User: A tryptophan near the end of my target offers its broad indole ring to a 94-residue minibinder. The target is a DUF4143 domain-containing protein from unclassified candidate division NC10.

Target: MELKAYQAYRNPELDIRYWRTSTGMEVDFILGEMDVALEIKGARRVHEGDLKGLTALLTEHKAKHPLLISLEREPRKIGAKVRALPWEMFLRELWSGALGV

Starting binder: SESVVEIMERVKEMVKEGRKEGKSDDEIIKKALRFIYEEKKESFSSLSSKFARRFLLMLIIFARLLVVFPDEDLEEIFEFVVREVEEAEKEEKQ

Here is the predicted structure of the unmutated complex.
Amino acid sequence: MELKAYQAYRNPELDIRYWRTSTGMEVDFILGEMDVALEIKGARRVHEGDLKGLTALLTEHKAKHPLLISLEREPRKIGAKVRALPWEMFLRELWSGALGV
Amino acid sequence: SESVVEIMERVKEMVKEGRKEGKSDDEIIKKALRFIYEEKKESFSSLSSKFARRFLLMLIIFARLLVVFPDEDLEEIFEFVVREVEEAEKEEKQ
């Protein structure tokens, strides 16, 4: 229910936020105008249980790129709407501007 | 002032130190982000505002990756991001 800003830790030029509910669901980063909703897991294999925060966010907001980043080696869809990306591929998409942020 | 790569080296060391001291992920990332924002004032002044913004975003994401990912993967992530940053710096100066 609540979208909160990191405030870029005293840096107003960056639009970096996080999302957290009163029940403890959270999404690590929200970039831009909900352009990217990003969860990062330090796991070599991710599962649908790792989508709890992103899934909760998506019931209330439209994110253009809901992403789960991990140590997996290949991109894939997980659940209905989330792209699971290897960290390297994510960084390339982010840096190239492909994500719009 | 420090280069973006030097800032990345410092962040990597802060993550390693924090883990060794048994600090939580949240404590480590908050400290790293505070460091990054303080260094922005000194180290990014000669960069275009657009480029400085891209580097700041990349550093914040990099710090989170280092905090979340296992120790044995940190050097690969570091080397990848250094390469991307160095390429971007070359392009900025052209």
């Amino acid at each position: 229910m609540e979208l909160k800003a990191y405030q870029a830790y005293r840096n107003p030029e960056l639009d970096i936020r996080y999302w957290r509910t009163s029940t403890g669901m959270e999404v690590d980063f929200i970039l831009g105008e909900m352009d990217v909703a990003l969860e990062i897991k330090g796991a070599r294999r991710v599962h649908e249980g790792d989508l709890k925060g992103l899934t909760a966010l998506l019931t209330e907001h439209k994110a253009k790129h809901p992403l789960l980043i991990s140590l997996e080696r290949e991109p894939r869809k997980i659940g209905a709407k989330v792209r699971a990306l290897p960290w390297e591929m994510f960084l390339r998409e982010l840096w190239s501007g492909a994500l719009g942020v | 002032s420090e280069s973006v790569v030097e800032i990345m080296e410092r962040v990597k060391e802060m993550v390693k130190e924090g883990r060794k001291e048994g600090k939580s992920d949240d404590e480590i990332i908050k400290k790293a982000l505070r460091f990054i924002y303080e260094e922005k004032k000194e180290s990014f002044s000669s960069l275009s505002s657009k480029f400085a913004r891209r580097f700041l975003l990349m550093l914040i994401i990099f710090a989170r990756l280092l905090v979340v990912f296992p120790d044995e993967d940190l050097e690969e992530i570091f080397e990848f991001v250094v390469r991307e940053v160095e390429e971007a710096e070359k392009e900025e100066k052209q």

Model: That is target W95, part of a hydrophobic surface with F29, I40, W87 and L91. The binder meets it through helix 2 (around positions 26–40), helix 3 (51–68), a loop (69–70) and helix 4 (72–88). Every structure and binding effect here is a computed judgement, not a measurement. Each mutant is compared with the parent, the best design so far.

User: Evaluate F55->M + M58->V + R64->P + F69->I: better binder, worse, or equivalent? Binder F55 and M58 touch target W95, R64 pairs with target D28, and F69 nestles among target I40, L71 and W87.

Model: Predicted to be far worse. The pose shifts, P64 loses the salt bridge, and I69 keeps only target L71. Proline probably distorts helix 3, though its effect isn't isolated.

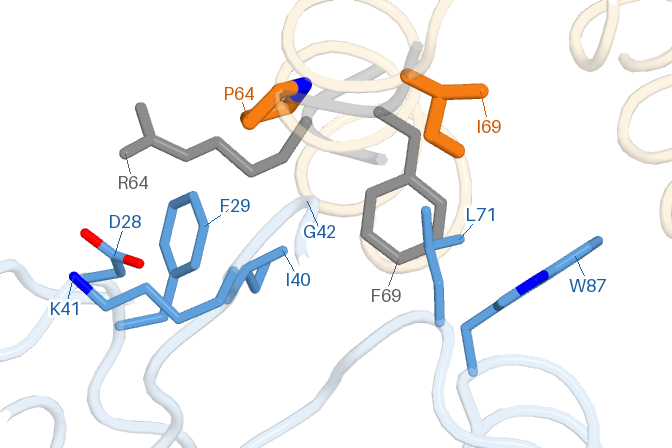
F69->I and R64->P near target D28, I40 and L71, with old side chains gray, new ones orange and target residues blue. Dashes in these pictures mark polar contacts in a single prediction; only those that persist from model to model count as bonds in the text.

User: Does K40->Y + R53->Q + F69->N + D73->E favour or disfavour binding? Binder K40 and R53 engage target E13, F69 spans target I40 to W87, and D73 pairs with target R44.

Model: It strongly disfavours predicted binding. Q53 and E73 keep their polar partners, but Y40 loses its salt bridge and N69 touches only target L71. Losing both a charge pair and hydrophobic cover may explain it.

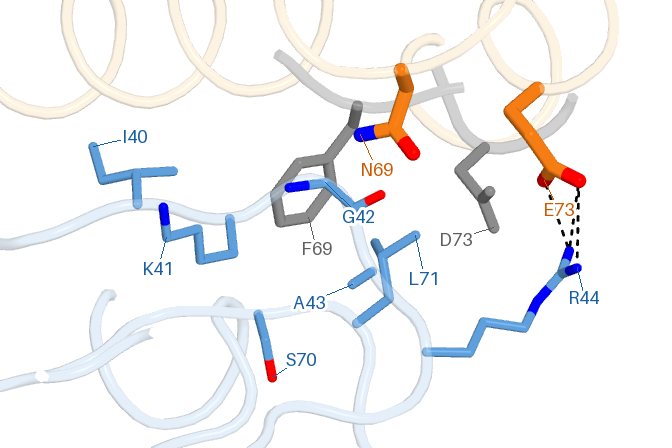
F69->N and D73->E beside target I40, R44 and L71.

User: Is L65->A + E76->Q + F80->H + V81->S likely to be harmful? Binder L65 touches target I40 and L91, E76 and F80 meet target W87, and V81 grazes target L91.

Model: Yes, it is predicted to be very harmful. The binder cannot be placed reliably. Three hydrophobic side chains become smaller or more polar, which plausibly suits the patch around target L91 poorly.

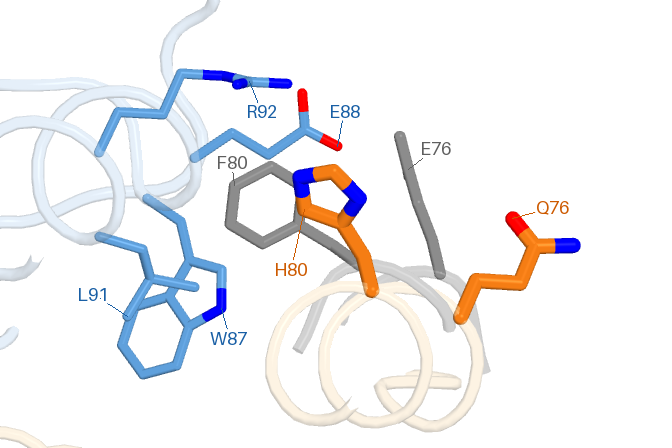
F80->H and E76->Q beside target W87, E88, L91 and R92.

User: Is L65->A + V67->I + I77->T better, worse, or equivalent? Binder L65 meets target I40 and L91, V67 has no lasting contact, and I77 rests on target W87.

Model: Worse, by prediction. A65 and T77 touch target W87, but binder E76 and F80 leave that ring. Alanine presumably lacks the reach to replace leucine.

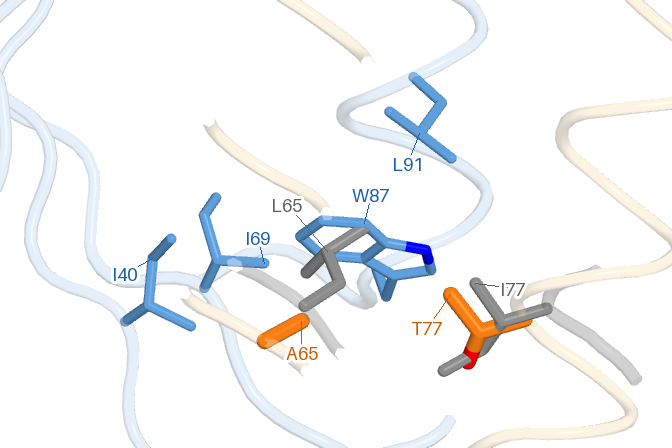
L65->A and I77->T near target I40, W87 and L91.

User: Comment on whether M58->R + I60->V + R64->I + E76->K favours binding. The old residues touch target L91 and W95, I16 and F29, D28, and W87, respectively.

Model: It is expected to disfavour binding greatly, and no dependable arrangement emerges. Putting charge against a hydrophobic patch while removing the partner of target D28 could be responsible.

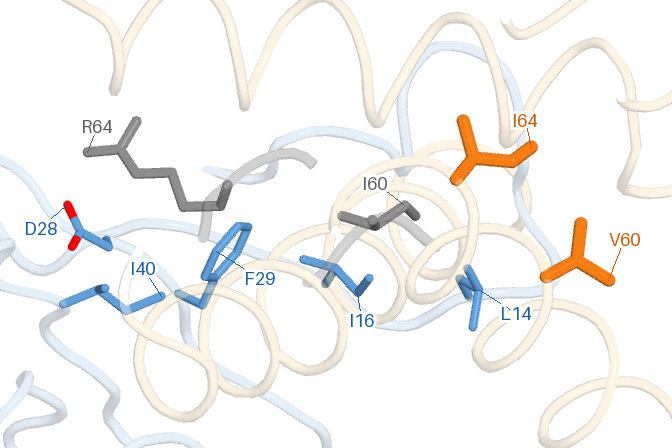
I60->V and R64->I overlaid on the parent's pose, near target I16, D28 and F29.

User: Would I29->F + R64->K + I77->T harm binding? Binder I29 has no stable contact, R64 pairs with target D28, and I77 touches target W87.

Model: Yes, harm is predicted. The new phenylalanine reaches target Y9 and F29, K64 keeps the salt bridge, and T77 hydrogen-bonds to target E88. Binder Y37, I60 and P70 lose some packing, but the contacts don't clearly explain the decline.

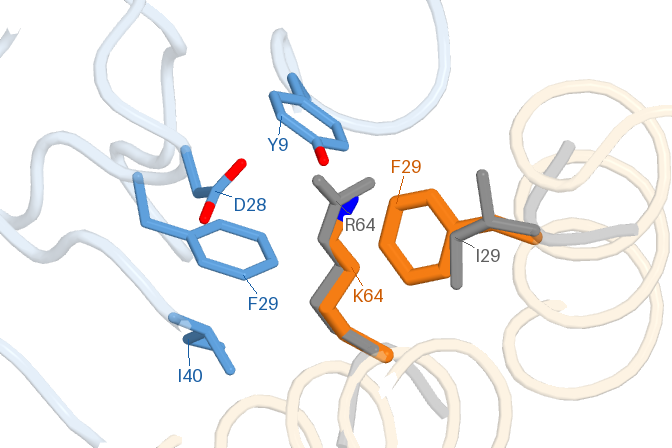
R64->K and I29->F beside target Y9, D28 and F29.

User: Evaluate L33->I + K40->S + F80->S: better, worse, or equivalent? Binder L33 touches target Y9, K40 pairs with target E13, and F80 covers target W87, E88, L91 and R92.

Model: A far worse binder, as modelled. I33 moves to target Y6, and neither serine holds a contact. Serine is probably too short to replace either the ring or the charged chain.

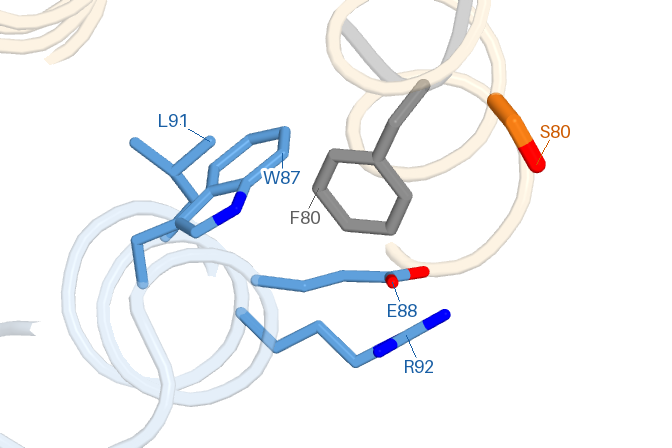
F80->S facing target W87, E88, L91 and R92.

User: Does V68->F + F69->I + E72->L + A88->I favour or disfavour binding? Binder V68 and F69 share target I40 and K41, E72 pairs with target R44, and A88 touches target W95.

Model: It sharply disfavours modelled binding, leaving the placement uncertain. Larger residues at 68 and 88 may crowd the interface, and leucine cannot form a salt bridge.

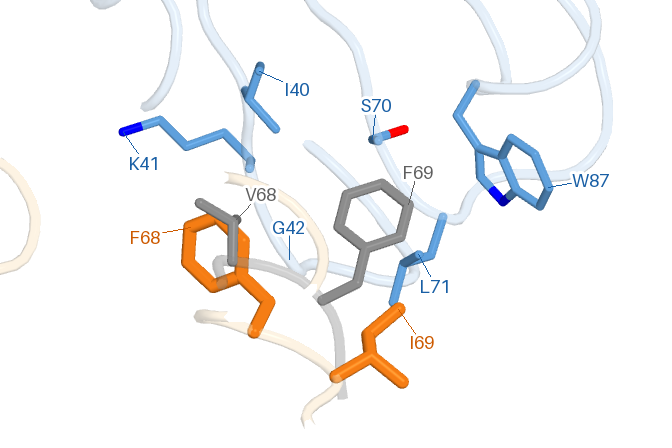
F69->I and V68->F near target I40, K41 and L71.

User: Is K30->V + R53->K + F80->V likely to hurt? Binder K30 brushes target Y9, R53 bonds to the backbone of target E13, and F80 covers target W87 and L91.

Model: Yes, severe harm is expected, with no trustworthy pose. One suspect is valine at 80, which offers much less surface than phenylalanine and suits helices less well.

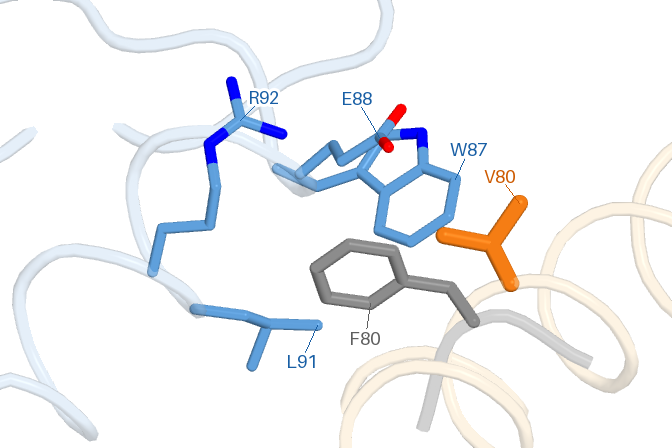
F80->V beside target W87, E88, L91 and R92.

User: Is R54->Y + L57->H + I77->W + E84->A better, worse, or equivalent? Binder R54 engages target W95, which E84 only skims, while L57 touches target I16 and I77 target W87.

Model: Much worse in the prediction, and its contacts are unresolved. Histidine may be too polar for position 57, or tryptophan too bulky for 77.

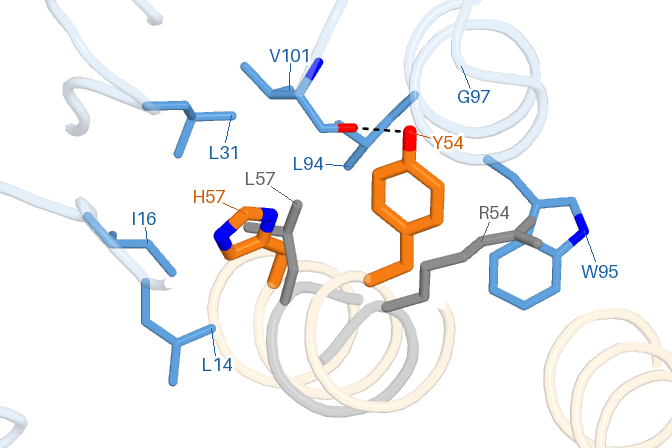
R54->Y and L57->H near target I16, L94 and W95.

User: Comment on whether M58->T + F62->L + R64->K + V81->T favours binding. Binder M58 touches target L91 and W95, F62 has no regular partner, R64 pairs with target D28, and V81 grazes target L91.

Model: It favours predicted binding, and this mutant becomes the parent. T58 hydrogen-bonds to target W95, K64 keeps the salt bridge, T81 settles against target L91, and L62 stays out of contact. The new hydrogen bond may help, but no single replacement can take the credit.

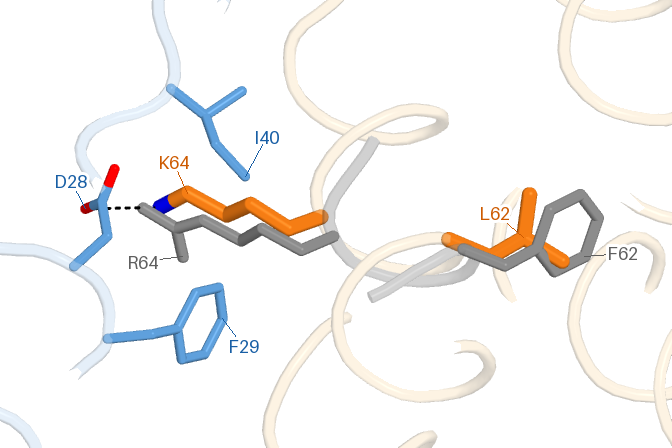
R64->K and F62->L, with target D28, F29 and I40.

User: Is R34->M + F69->Y + F80->M likely to be harmful? Binder R34 makes no lasting contact, while F69 and F80 both meet target W87.

Model: Yes, very harmful by computation, with no reliable placement. Tyrosine's hydroxyl may not fit the loop's niche, and methionine lacks phenylalanine's flat face.

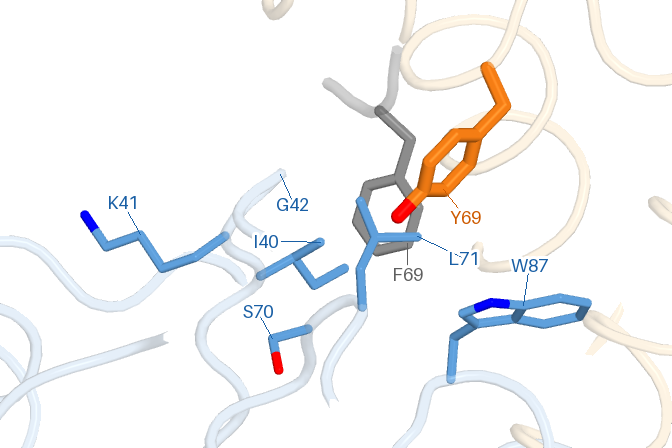
F69->Y overlaid on the parent's pose, near target I40, L71 and W87.

User: Evaluate R54->K + F69->V + P70->K + E72->Q: better, worse, or equivalent? Binder R54 bonds to the backbone of target W95 and V101, F69 and P70 share target L71, and E72 pairs with target R44.

Model: Predicted to be about equivalent, so the parent stays. K54 engages target L94 and W95, V69 keeps only target L71, and K70 and Q72 disengage. Apparently the loop's ring is dispensable in this combination, though the contacts don't show why.

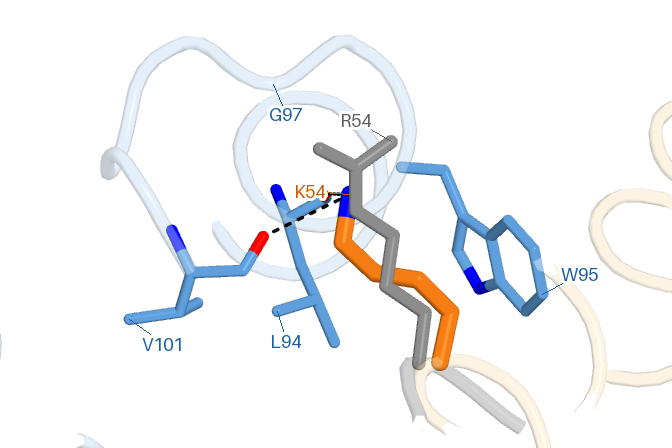
R54->K beside target L94, W95 and V101.

User: Does R54->L + I61->E + A88->L favour or disfavour binding? Binder R54 and A88 meet target W95, and I61 lies against target L38 and F90.

Model: It heavily disfavours computed binding, and no pose is convincing. Burying glutamate among hydrophobic residues is the likeliest cost, although bulk at 88 could contribute.

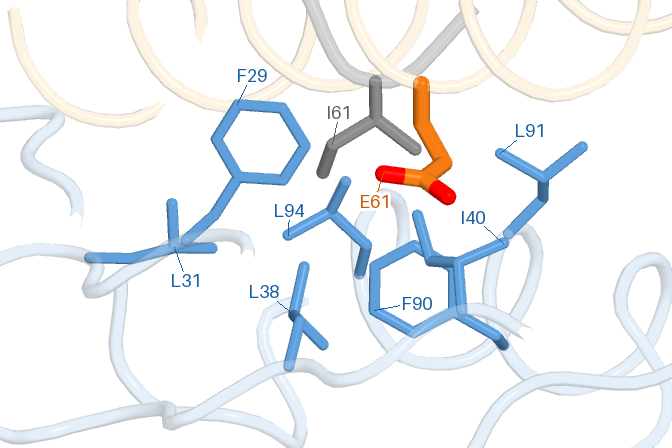
I61->E among target F29, L38, I40 and F90.

User: Would K40->E + L65->E + F69->Y + E76->P be harmful? Binder K40 pairs with target E13, L65 and F69 touch target I40, and E76 meets target W87.

Model: Yes, a large loss is predicted, and the binder's position is unclear. E40 could repel target E13, E65 brings charge to a nonpolar surface, and proline may disturb helix 4.

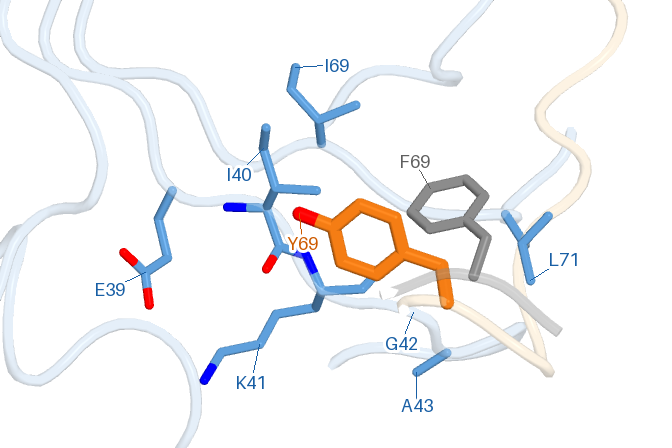
F69->Y superimposed on the parent's pose, beside target I40, K41 and L71.

User: Is K30->E + L57->M + F69->L + E76->R better, worse, or equivalent? Binder K30 brushes target Y9, L57 touches target I16 and V101, F69 spans target I40 to W87, and E76 sits near like-charged target E88.

Model: Roughly equivalent as modelled, so it isn't kept. M57 adds target D15 and L31, R76 pairs with target E88, and L69 retains target L71 and W87. Reduced loop packing and binder D73's lost salt bridge may cancel the gains.

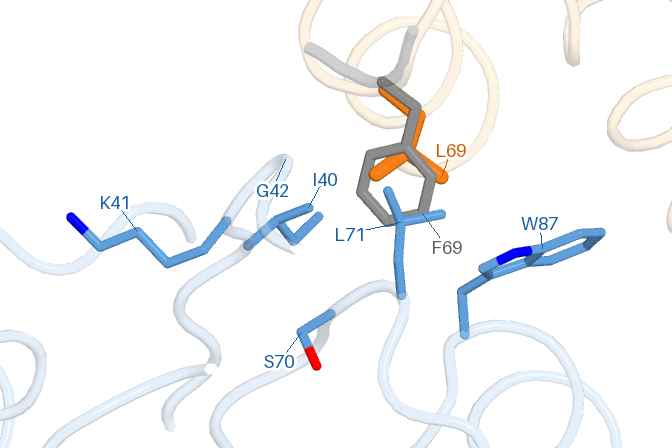
F69->L near target I40, L71 and W87.

User: Comment on whether R54->L + L56->A + L57->I favours binding. Binder R54 bonds to the backbone of target W95 and V101, L56 touches target L14, and L57 meets target I16 and V101.

Model: It favours modelled binding, making this mutant the parent. L54 lies against target L94, W95 and V101, A56 still touches target L14, and I57 adds target L31 and L94. Broader hydrophobic packing seems to outweigh the lost hydrogen bonds, though the individual effects aren't separated.

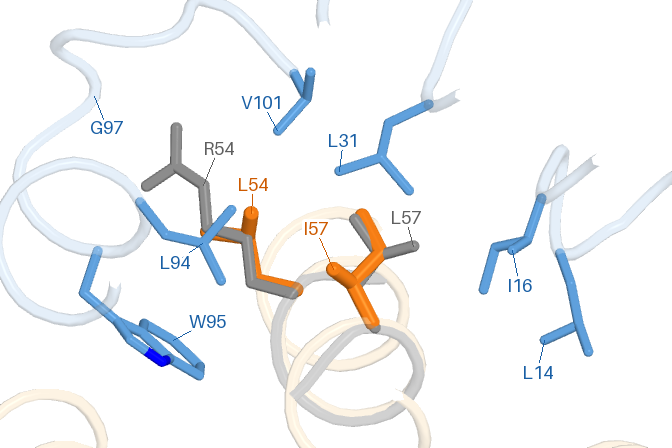
L57->I and R54->L among target I16, L31, L94 and W95.

User: Is T58->L + V68->Y + F69->T + E76->Y likely to hurt? Binder T58 hydrogen-bonds to target W95, V68 touches target K41, and F69 and E76 meet target W87.

Model: Yes, it is expected to hurt. L58 turns to target W87 and L91, Y68 meets target I40, and T69 and Y76 make only glancing contact. Losing the hydrogen bond along with loop packing may explain it.

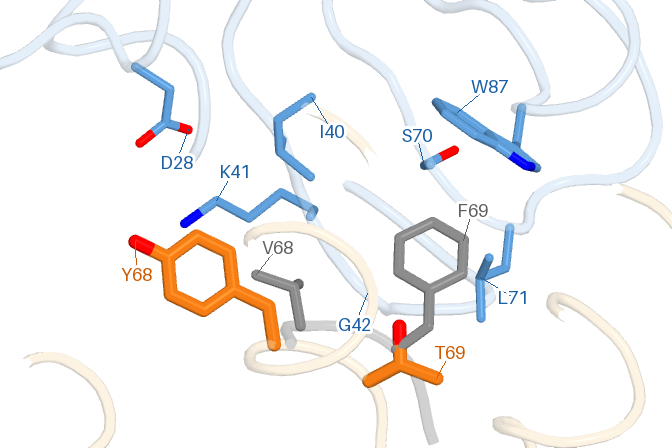
F69->T and V68->Y near target I40, G42 and L71.

User: Evaluate F51->V + R53->I + A56->L + E72->W: better, worse, or equivalent? Binder F51 touches target W95, R53 pairs with target D15, A56 meets target L14, and E72 pairs with target R44.

Model: Far worse by prediction, without a credible pose. Removing salt bridges at both edges, together with an aromatic contact, is a plausible cause.

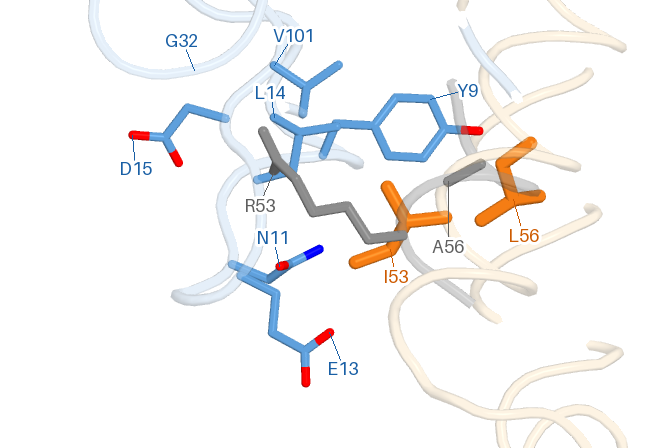
R53->I and A56->L beside target E13, L14 and D15.

User: Which design comes out best, and what does this target want?

Model: The best carries R54->L + L56->A + L57->I + M58->T + F62->L + R64->K + V81->T. It is predicted to bind far better than the start, with a confidently modelled interface.

Final binder: SESVVEIMERVKEMVKEGRKEGKSDDEIIKKALRFIYEEKKESFSSLSSKFARLFAITLIILAKLLVVFPDEDLEEIFEFTVREVEEAEKEEKQ

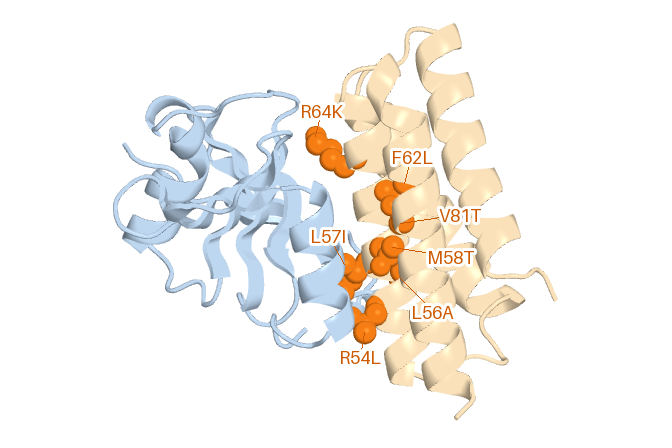
The final complex, with the target pale blue, the binder pale orange and side chains that differ from the start as orange spheres.

The predictions favour a hydrophobic face on binder helix 3: L54 and I57 around target L94 and V101, and I60 and I61 against target F29. Beside these, threonine at 58 can hydrogen-bond to target W95. On helix 4, they favour I77 against target W87 and phenylalanine at 80 across target W87 and L91; every mutant replacing either fares worse, though always with other changes. In the loop, F69 packs broadly, but valine and leucine each appear in an equivalent mutant.

Around the rim, the favoured design matches charges: binder K64 with target D28, R53 with target D15, and E72 and D73 with target R44.

The predictions argue against charge at binder positions 58, 61 and 65, proline within the helices, shrinking L65, tyrosine at 69 and extra bulk at 68 or 88. Each of these warnings is an inference from replacements made in combination.